A phenylalanine on one of the target's helices, with nanobody side chains gathered around it, is the landmark of this site. The target is the NTP pyrophosphohydrolase MazG putative catalytic core domain-containing protein from Candidatus Woesebacteria bacterium.

Target sequence: MNNLQQIWEKQKSFQKNFFDPENISEEERIKLTKEYILSVHRELGEILNVIPWKLHRANTKEYNKEHVQEEIIDTFKFLLNICILQGLTPESFEELFYKKSEIVEKRYADEMGENSKQLKLPFIENE

Starting nanobody: QVQLQESGGGLVQPGGSLRLSCAASGFTVSRYIMGWFRQAPGKEREFVAASLSVLGLTNYADSVKGRFTISTDNAKNTVYLQMNSLNSGDTAVYYCAAADLFSGGIKEPEGYIYWGQGTQVTVSS

Predicted starting complex, target first:
């Protein structure tokens, strides 16, 4: 059983309360994607409202880690809705996620190889 | 404390109109899926309409499409149900309810976590 697929199906069920994300016009798809993007921005602001980020104004709001986690999940759910509207599936999301990670790891490996060559050249010439 | 309080029910003639109001306290209606359900005597509570105002999304039961309109006044934290062209089949107690922002089951009463006490609508000839 694929947990990511279950998460995706949950977000599809939310959208199907109001529309079928696989059966809407391109105009409506663009409009709804914009609305979800605005909702992501709104939810990011809600996270800032819950985190005590003004240290000199100690504790005017109660800090609740569970509330912060709930706001993070809301943000993620809006992002998942965007993924669904833009045609990402659990399989293609997972593939792209790891493909992007491999590109980053290869770049770090190349940088370590370059540094090793530089260290050896001075040593070899100094016999 | 969370509270939903319906108002605007009453007796109306067939073909008439009523506007129901649902004032909410203890939470912000724009962050919830707000719904209307109704229950006739001896019947199960049935879905009427739902909205998620932050996204401009609505859903209506087939039996009320074109006759009923759900709307929200975020400044008053209030949800409305405008009911037009009423008939005897619309006689019921009407309930306002709230569901989590991402609920997947908005047509089922079990998908809603807050409920009002109901307001009676009677359509009589």
């Amino acid at each position: 059983m694929n947990n990511l697929q279950q998460i995706w199906e949950k977000q599809k069920s939310f959208q199907k309360n109001f529309f079928d994300p696989e059966n809407i016009s391109e105009e409506e798809r663009i409009k709804l994607t914009k609305e979800y993007i605005l909702s992501v921005h709104r939810e990011l602001g809600e996270i800032l409202n819950v985190i005590p980020w003004k240290l000199h104004r100690a504790n005017t709001k109660e800090y609740n880690k569970e509330h912060v986690q709930e706001e993070i999940i809301d943000t993620f759910k809006f992002l998942l809705n965007i993924c669904i509207l833009q045609g990402l599936t659990p399989e293609s999301f997972e593939e792209l996620f790891y493909k992007k990670s491999e590109i980053v790891e290869k770049r770090y490996a190349d940088e370590m190889g370059e540094n090793s060559k530089q260290l050896k050249l001075p040593f070899i010439e100094n016999e | 404390q969370v509270q939903l309080q319906e108002s605007g029910g009453g007796l109306v003639q067939p073909g008439g109109s009523l506007r129901l109001s649902c004032a909410a306290s203890g939470f912000t209606v724009s962050r919830y899926i707000m719904g209307w359900f109704r229950q006739a005597p001896g019947k199960e509570r049935e879905f009427v309409a739902a909205s998620l105002s932050v996204l401009g999304l609505t859903n209506y039961a087939d039996s009320v499409k074109g006759r009923f309109t759900i709307s929200t006044d975020n400044a008053k934290n209030t949800v409305y149900l405008q009911m037009n062209s009423l008939n005897s089949g619309d006689t019921a107690v009407y309930y306002c309810a709230a569901a989590d922002l991402f609920s997947g089951g908005i047509k089922e009463p079990e998908g809603y976590i807050y409920w009002g006490q109901g307001t009676q609508v009677t359509v009589s000839s």

All structures and binding outcomes here are computer predictions, not measurements. Numbering runs sequentially along each chain rather than by an antibody scheme. Each design makes swaps in the baseline, the best binder so far, which is replaced only when bettered.

Problem: With Leu55Phe + Leu57Ser in CDR2, does the binder become less sticky toward the target?

Solution: Yes, it is predicted to be far less sticky. In the baseline, Leu55 rests against target Glu35 and Tyr36, and Leu57 against target Phe18 and Phe19. The variant has no reliable placement, and neither swap can be blamed alone.

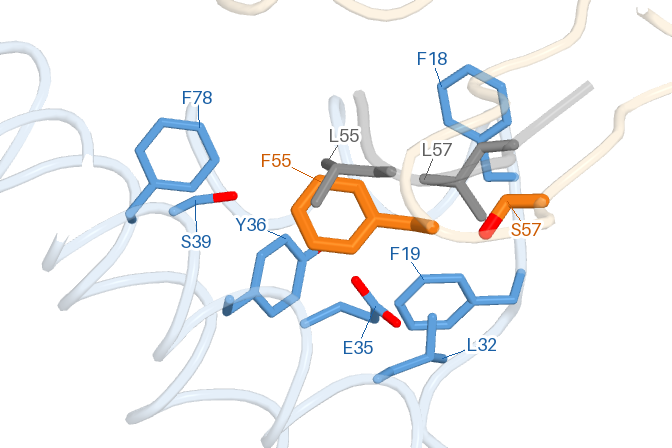
Leu55Phe + Leu57Ser near target Phe18, Phe19, Glu35 and Tyr36, with old side chains gray, new ones orange and target residues blue. Throughout, dashed lines are the polar contacts of just the one model drawn; the text follows the consensus of the predictions, so the two can differ.

Problem: Is Gly104Ser + Ile106Asp in CDR3 a gain-of-affinity change?

Solution: No, predicted affinity falls sharply. Gly104 only brushes the target, while Ile106 lies against target Asn17 and Phe18. No convincing complex emerges, perhaps because a carboxylate is costly to bury beside an aromatic ring.

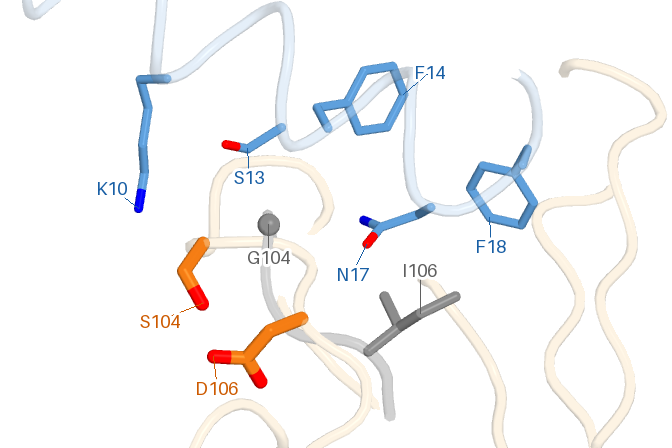
Gly104Ser + Ile106Asp, laid onto the baseline pose, near target Phe14, Asn17 and Phe18.

Problem: Following Ile33Glu + Ser51Lys, in CDR1 and CDR2, how does binding compare with the baseline?

Solution: It is predicted to be worse. Position 33 moves from target Phe18 to Phe14, and position 51 loses its faint touch on Phe18. Binder Val54 gains target Phe78, but binder Phe102 leaves target Asp74, and binder Ser103 loses its backbone hydrogen bond to target Asn17. Uncovering Phe18 may contribute.

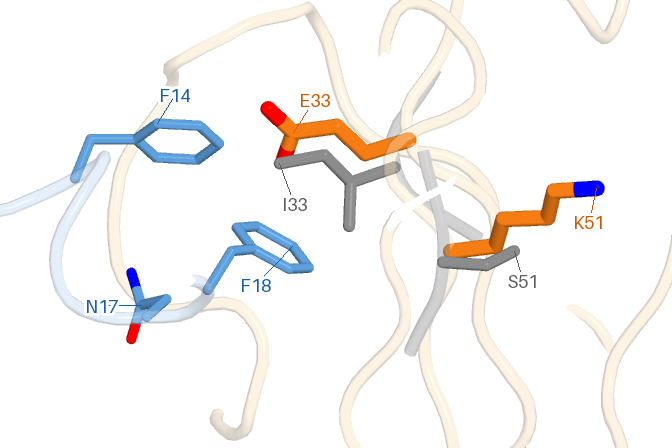
Ile33Glu + Ser51Lys beside target Phe14, Asn17 and Phe18.

Problem: Is Ile33Phe + Val54Ile expected to enhance or reduce affinity?

Solution: It is expected to reduce it greatly. Ile33 originally meets target Phe18, and Val54 meets target Arg42. Both swaps add hydrophobic bulk, so crowding is plausible, though there is no trustworthy pose to confirm it.

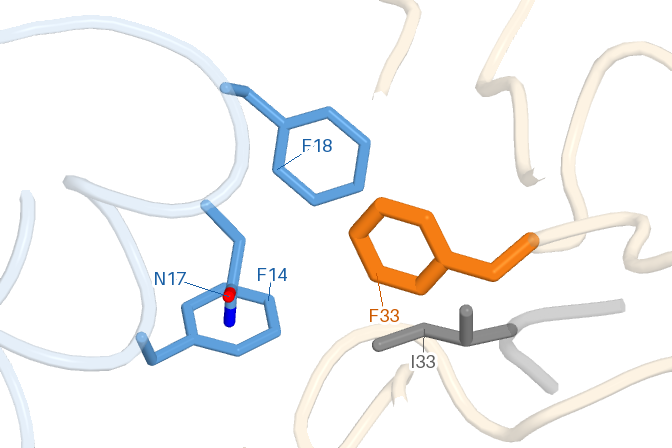
Ile33Phe beside target Phe14, Asn17 and Phe18.

Problem: Is the Leu57Phe + Ile106Leu design expected to keep, gain or lose binding?

Solution: It is expected to lose a great deal. Both original side chains touch target Phe18, from CDR2 and CDR3 respectively. The variant's placement is uncertain, suggesting that greasiness is not enough here without a suitable shape.

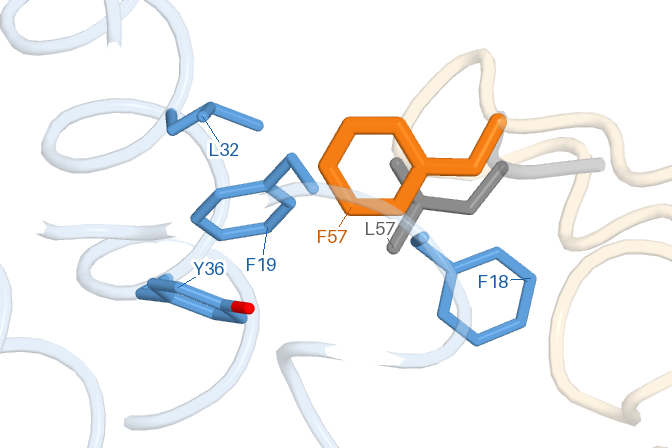
Leu57Phe among target Phe18, Phe19, Leu32 and Tyr36.

Problem: With Leu52Gln + Ile106Asp, does the binder become less sticky?

Solution: Yes, much less sticky in the prediction. Leu52 in CDR2 covers target Phe14 and Phe18, and Ile106 also covers Phe18. Polar replacements probably suit these rings poorly, but no dependable pose shows their contacts.

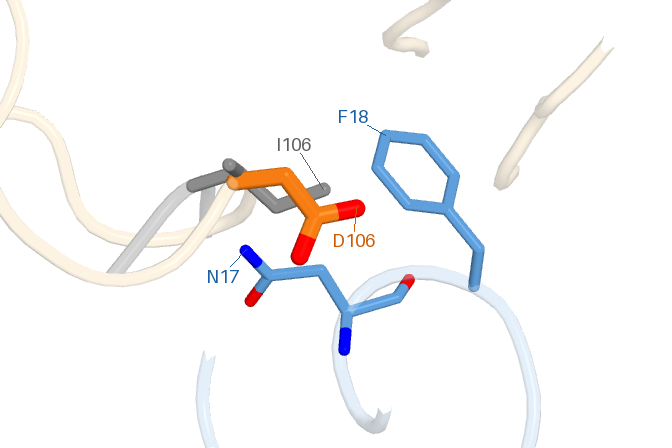
Ile106Asp, laid onto the baseline pose, beside target Asn17 and Phe18.

Problem: Is Leu57Tyr + Phe102Trp a gain-of-affinity change?

Solution: No, it reduces computed affinity. Tyr57 keeps target Phe18 and Phe19 and adds Leu32. In CDR3, Trp102 keeps target Phe14, Lys77 and Phe78 and trades packing against Asp74 for a hydrogen bond. Binder Leu52 loses target Phe14, however, so the larger side chains may disturb nearby packing.

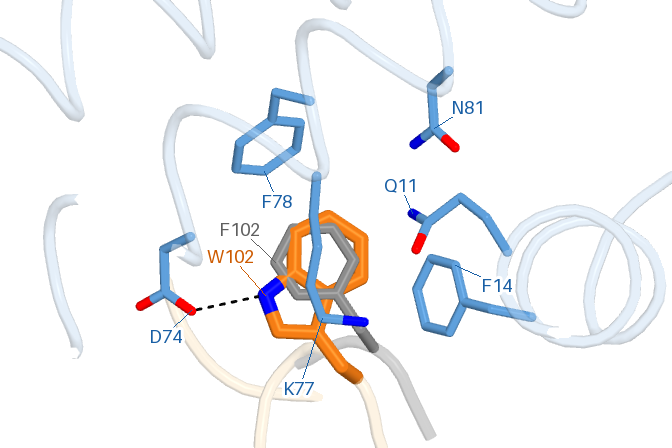
Phe102Trp among target Phe14, Asp74, Lys77 and Phe78.

Problem: Following Ala50Gly + Ile106Thr, how does the binder compare with the baseline?

Solution: Its modelled binding is far worse. Ala50 in CDR2 grazes target Phe18, and Ile106 presses against it. Both swaps remove nonpolar surface from that ring, which may be why no clear binding mode appears.

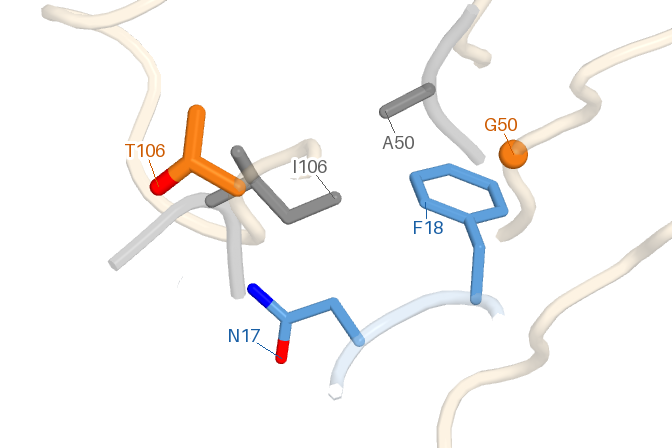
Ala50Gly + Ile106Thr beside target Asn17 and Phe18.

Problem: Is Arg31Lys + Leu57Glu expected to enhance or reduce affinity?

Solution: It is expected to do neither, so the baseline stays. The salt bridge from position 31 in CDR1 moves from target Glu43 to Glu46. Glu57 still lies against target Phe18 and Phe19, presumably through its methylene groups, and reaches Leu32. The backbone of binder Gly104 gains a hydrogen bond to target Asn17.

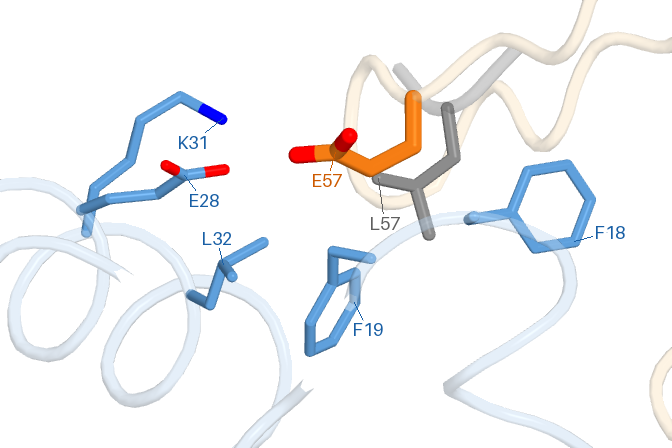
Leu57Glu near target Phe18, Phe19, Lys31 and Leu32.

Problem: Is the Asn59Tyr + Ile106Glu design likely to keep, gain or lose binding?

Solution: A large loss is predicted. The swaps replace a CDR2 asparagine that hydrogen-bonds to the backbone of target Asn17, and put a charge where Ile106 meets target Phe18. Either could hurt, and the complex is too uncertain to say which.

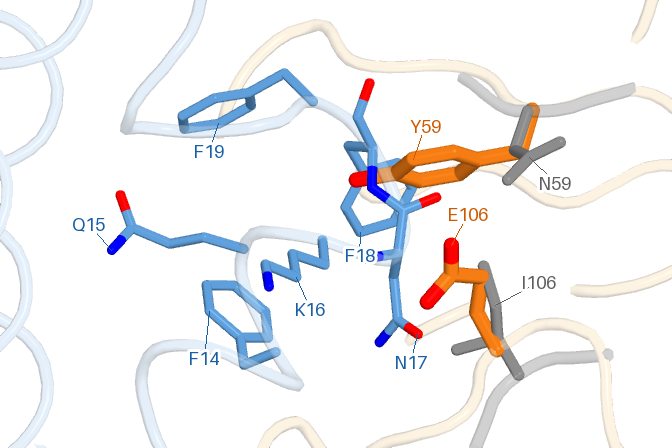
Asn59Tyr + Ile106Glu, laid onto the baseline pose, near target Asn17 and Phe18.

Problem: With Leu101Phe + Ser103Ala in CDR3, does the binder become less sticky?

Solution: No, it is predicted to be stickier, and this becomes the baseline. Phe101 keeps target Phe78 and adds Phe14. Ala103 retains the hydrogen bond to target Asn17, which uses the binder's backbone and needs no hydroxyl. Binder Gly105 and Ile106 gain backbone bonds to Asn17 too, suggesting a better seated loop.

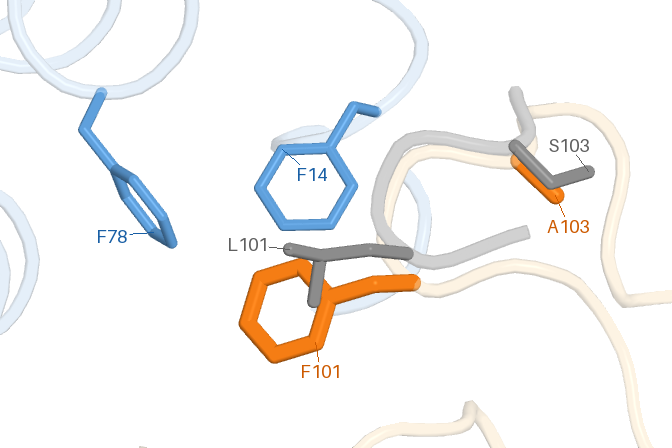
Leu101Phe + Ser103Ala with target Phe14 and Phe78.

Problem: Is Ala103Lys + Gly105Pro a gain-of-affinity change?

Solution: Yes, predicted affinity improves, and both swaps are carried forward. The pose shifts, and both positions give up their backbone bonds to target Asn17. Lys103 forms salt bridges with target Glu43 and Asp74, lies along Asp74 and Phe78, and makes a backbone hydrogen bond to Lys77. Pro105 settles on target Phe14. Charge pairing and a stiffer loop may both help.

Elsewhere, binder Arg31 now pairs with target Glu35, and binder Leu52 and Leu55 reach target Phe19. Leu52 leaves target Phe14, and binder Phe101 leaves target Phe78.

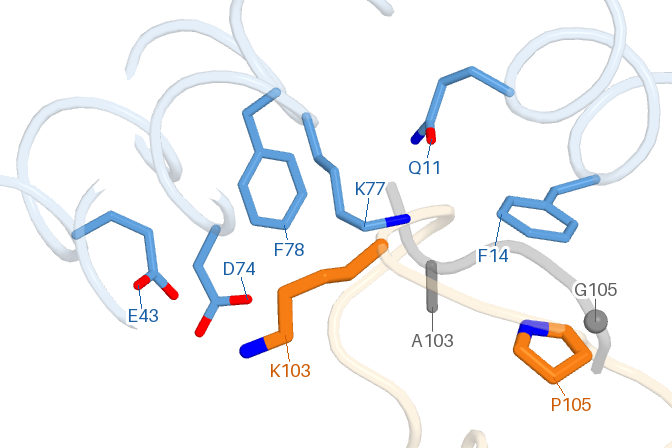
Ala103Lys + Gly105Pro, with the old binder laid onto the new pose, near target Phe14, Glu43, Asp74 and Phe78.

Problem: Following Phe101Leu + Ile106Val, how does binding compare with the baseline?

Solution: It is predicted to be better, making this the new baseline. Phe101 had come to lie on target Leu32 and Glu35, whereas the restored leucine meets Glu35 and Tyr36. Val106 keeps target Phe18 and adds Asn17. Binder Val54 and Lys103 gain packing against target Lys31 and Lys77, respectively. Unlike the earlier replacements at 106, valine is both nonpolar and beta-branched, which may matter, although the pose and partner swap also differ.

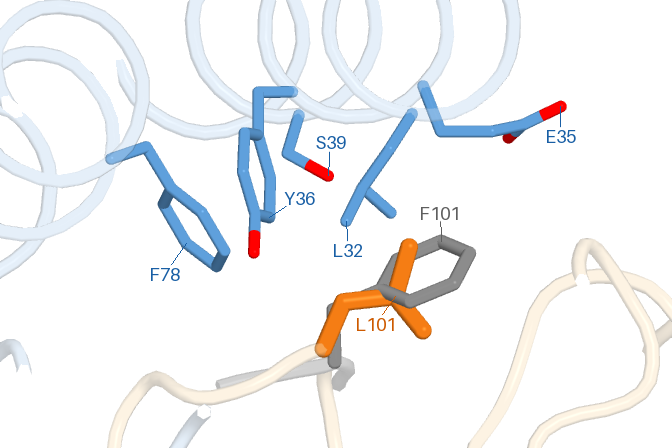
Phe101Leu near target Leu32, Glu35 and Tyr36.

Problem: Is Lys103Gln + Gly104Asn expected to enhance or reduce affinity?

Solution: It is expected to reduce it. Gln103 still touches target Phe78 and hydrogen-bonds to Lys77 and the backbone of Asp74, but the salt bridges to Glu43 and Asp74 vanish, a likely cost. Asn104, like the glycine, only skims the target, and binder Phe102 loses its backbone bond to target Asn81.

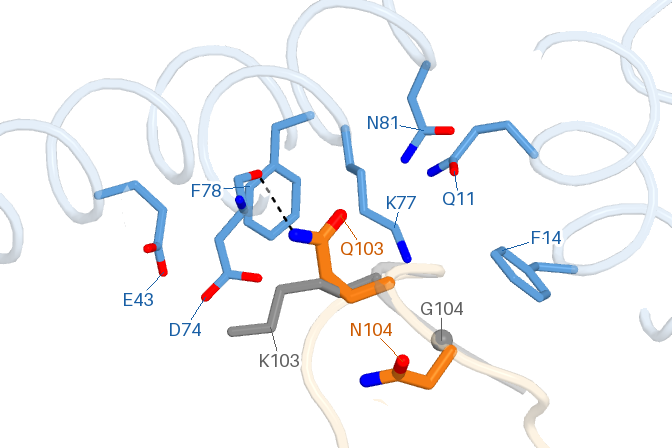
Lys103Gln + Gly104Asn near target Glu43, Asp74, Lys77 and Asn81.

Problem: Is the Leu55Lys + Lys103Arg design expected to keep, gain or lose binding?

Solution: It is expected to lose heavily. Leu55 rests on target Phe19 and Glu28, whereas Lys55 finds no lasting partner. Arg103 preserves the salt bridges but loses both packing and the backbone bond with target Lys77. Lost hydrophobic contact, a poorer fit for arginine, or both could be responsible.

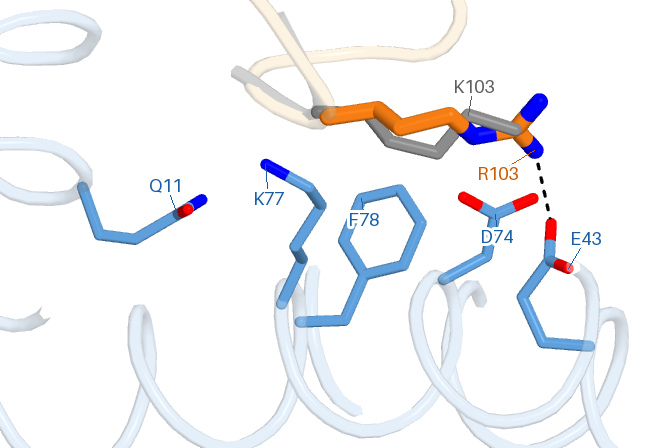
Lys103Arg among target Glu43, Asp74, Lys77 and Phe78.

Problem: Is Leu52Tyr + Thr58Leu in CDR2 a gain-of-affinity change?

Solution: No, modelled affinity drops. Leu52 nestles against target Phe18 and Phe19, while Tyr52 merely grazes Phe18, Leu32 and Glu35, perhaps because it is too large. Position 58 stays peripheral. Binder Leu55 loses target Phe19 and binder Phe102 loses target Phe14, and new contacts with target Gln11 and Asn17 apparently do not compensate.

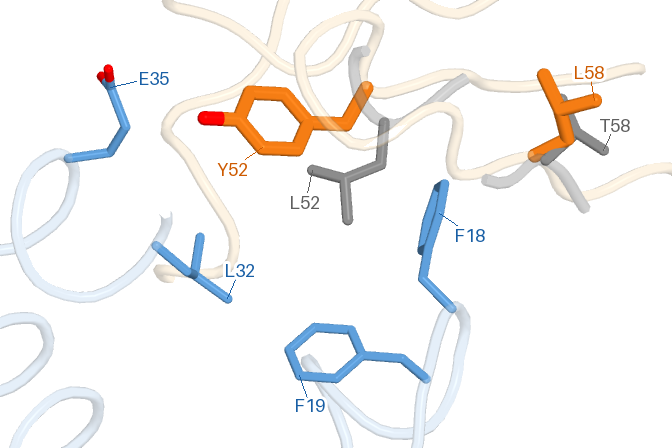
Leu52Tyr + Thr58Leu near target Phe18, Phe19, Leu32 and Glu35.

The best design overall carries Ser103Lys + Gly105Pro + Ile106Val, with position 101 back at leucine. It is predicted to bind far better than the start, through a confidently modelled interface.

Final sequence: QVQLQESGGGLVQPGGSLRLSCAASGFTVSRYIMGWFRQAPGKEREFVAASLSVLGLTNYADSVKGRFTISTDNAKNTVYLQMNSLNSGDTAVYYCAAADLFKGPVKEPEGYIYWGQGTQVTVSS

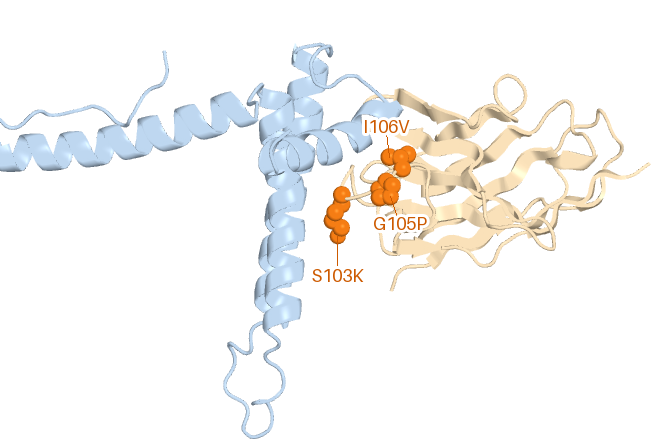
The final complex, with the target pale blue, the binder pale orange and side chains that differ from the start as orange spheres.

The predictions favor a close-fitting nonpolar cover over the target's Phe14, Phe18 and Phe19. Binder Ile33, Ala50, Leu52, Leu57 and Val106 surround target Phe18, binder Leu55 meets target Phe19, and binder Pro105 rests on target Phe14. The aromatic binder Phe102 spans this patch while its backbone bonds to target Gln11 and Asn81. Alongside, the aliphatic binder Val54 and Leu101 lie against the helix bearing target Glu35.

Around that core they favor matched polar groups: a lysine at binder 103 for target Glu43 and Asp74, binder Arg31 for target Glu35, binder Asp100 for target Arg42, and binder Asn59 for the backbone of target Asn17.

They disfavor designs with acidic residues, threonine or leucine at binder 106, polar or aromatic replacements at 33, 52 and 55, and glutamine or arginine in place of Lys103. Position 57 can accept glutamate, at least alongside Arg31Lys. Because the swaps all come in pairs, each of these single-position preferences remains an inference.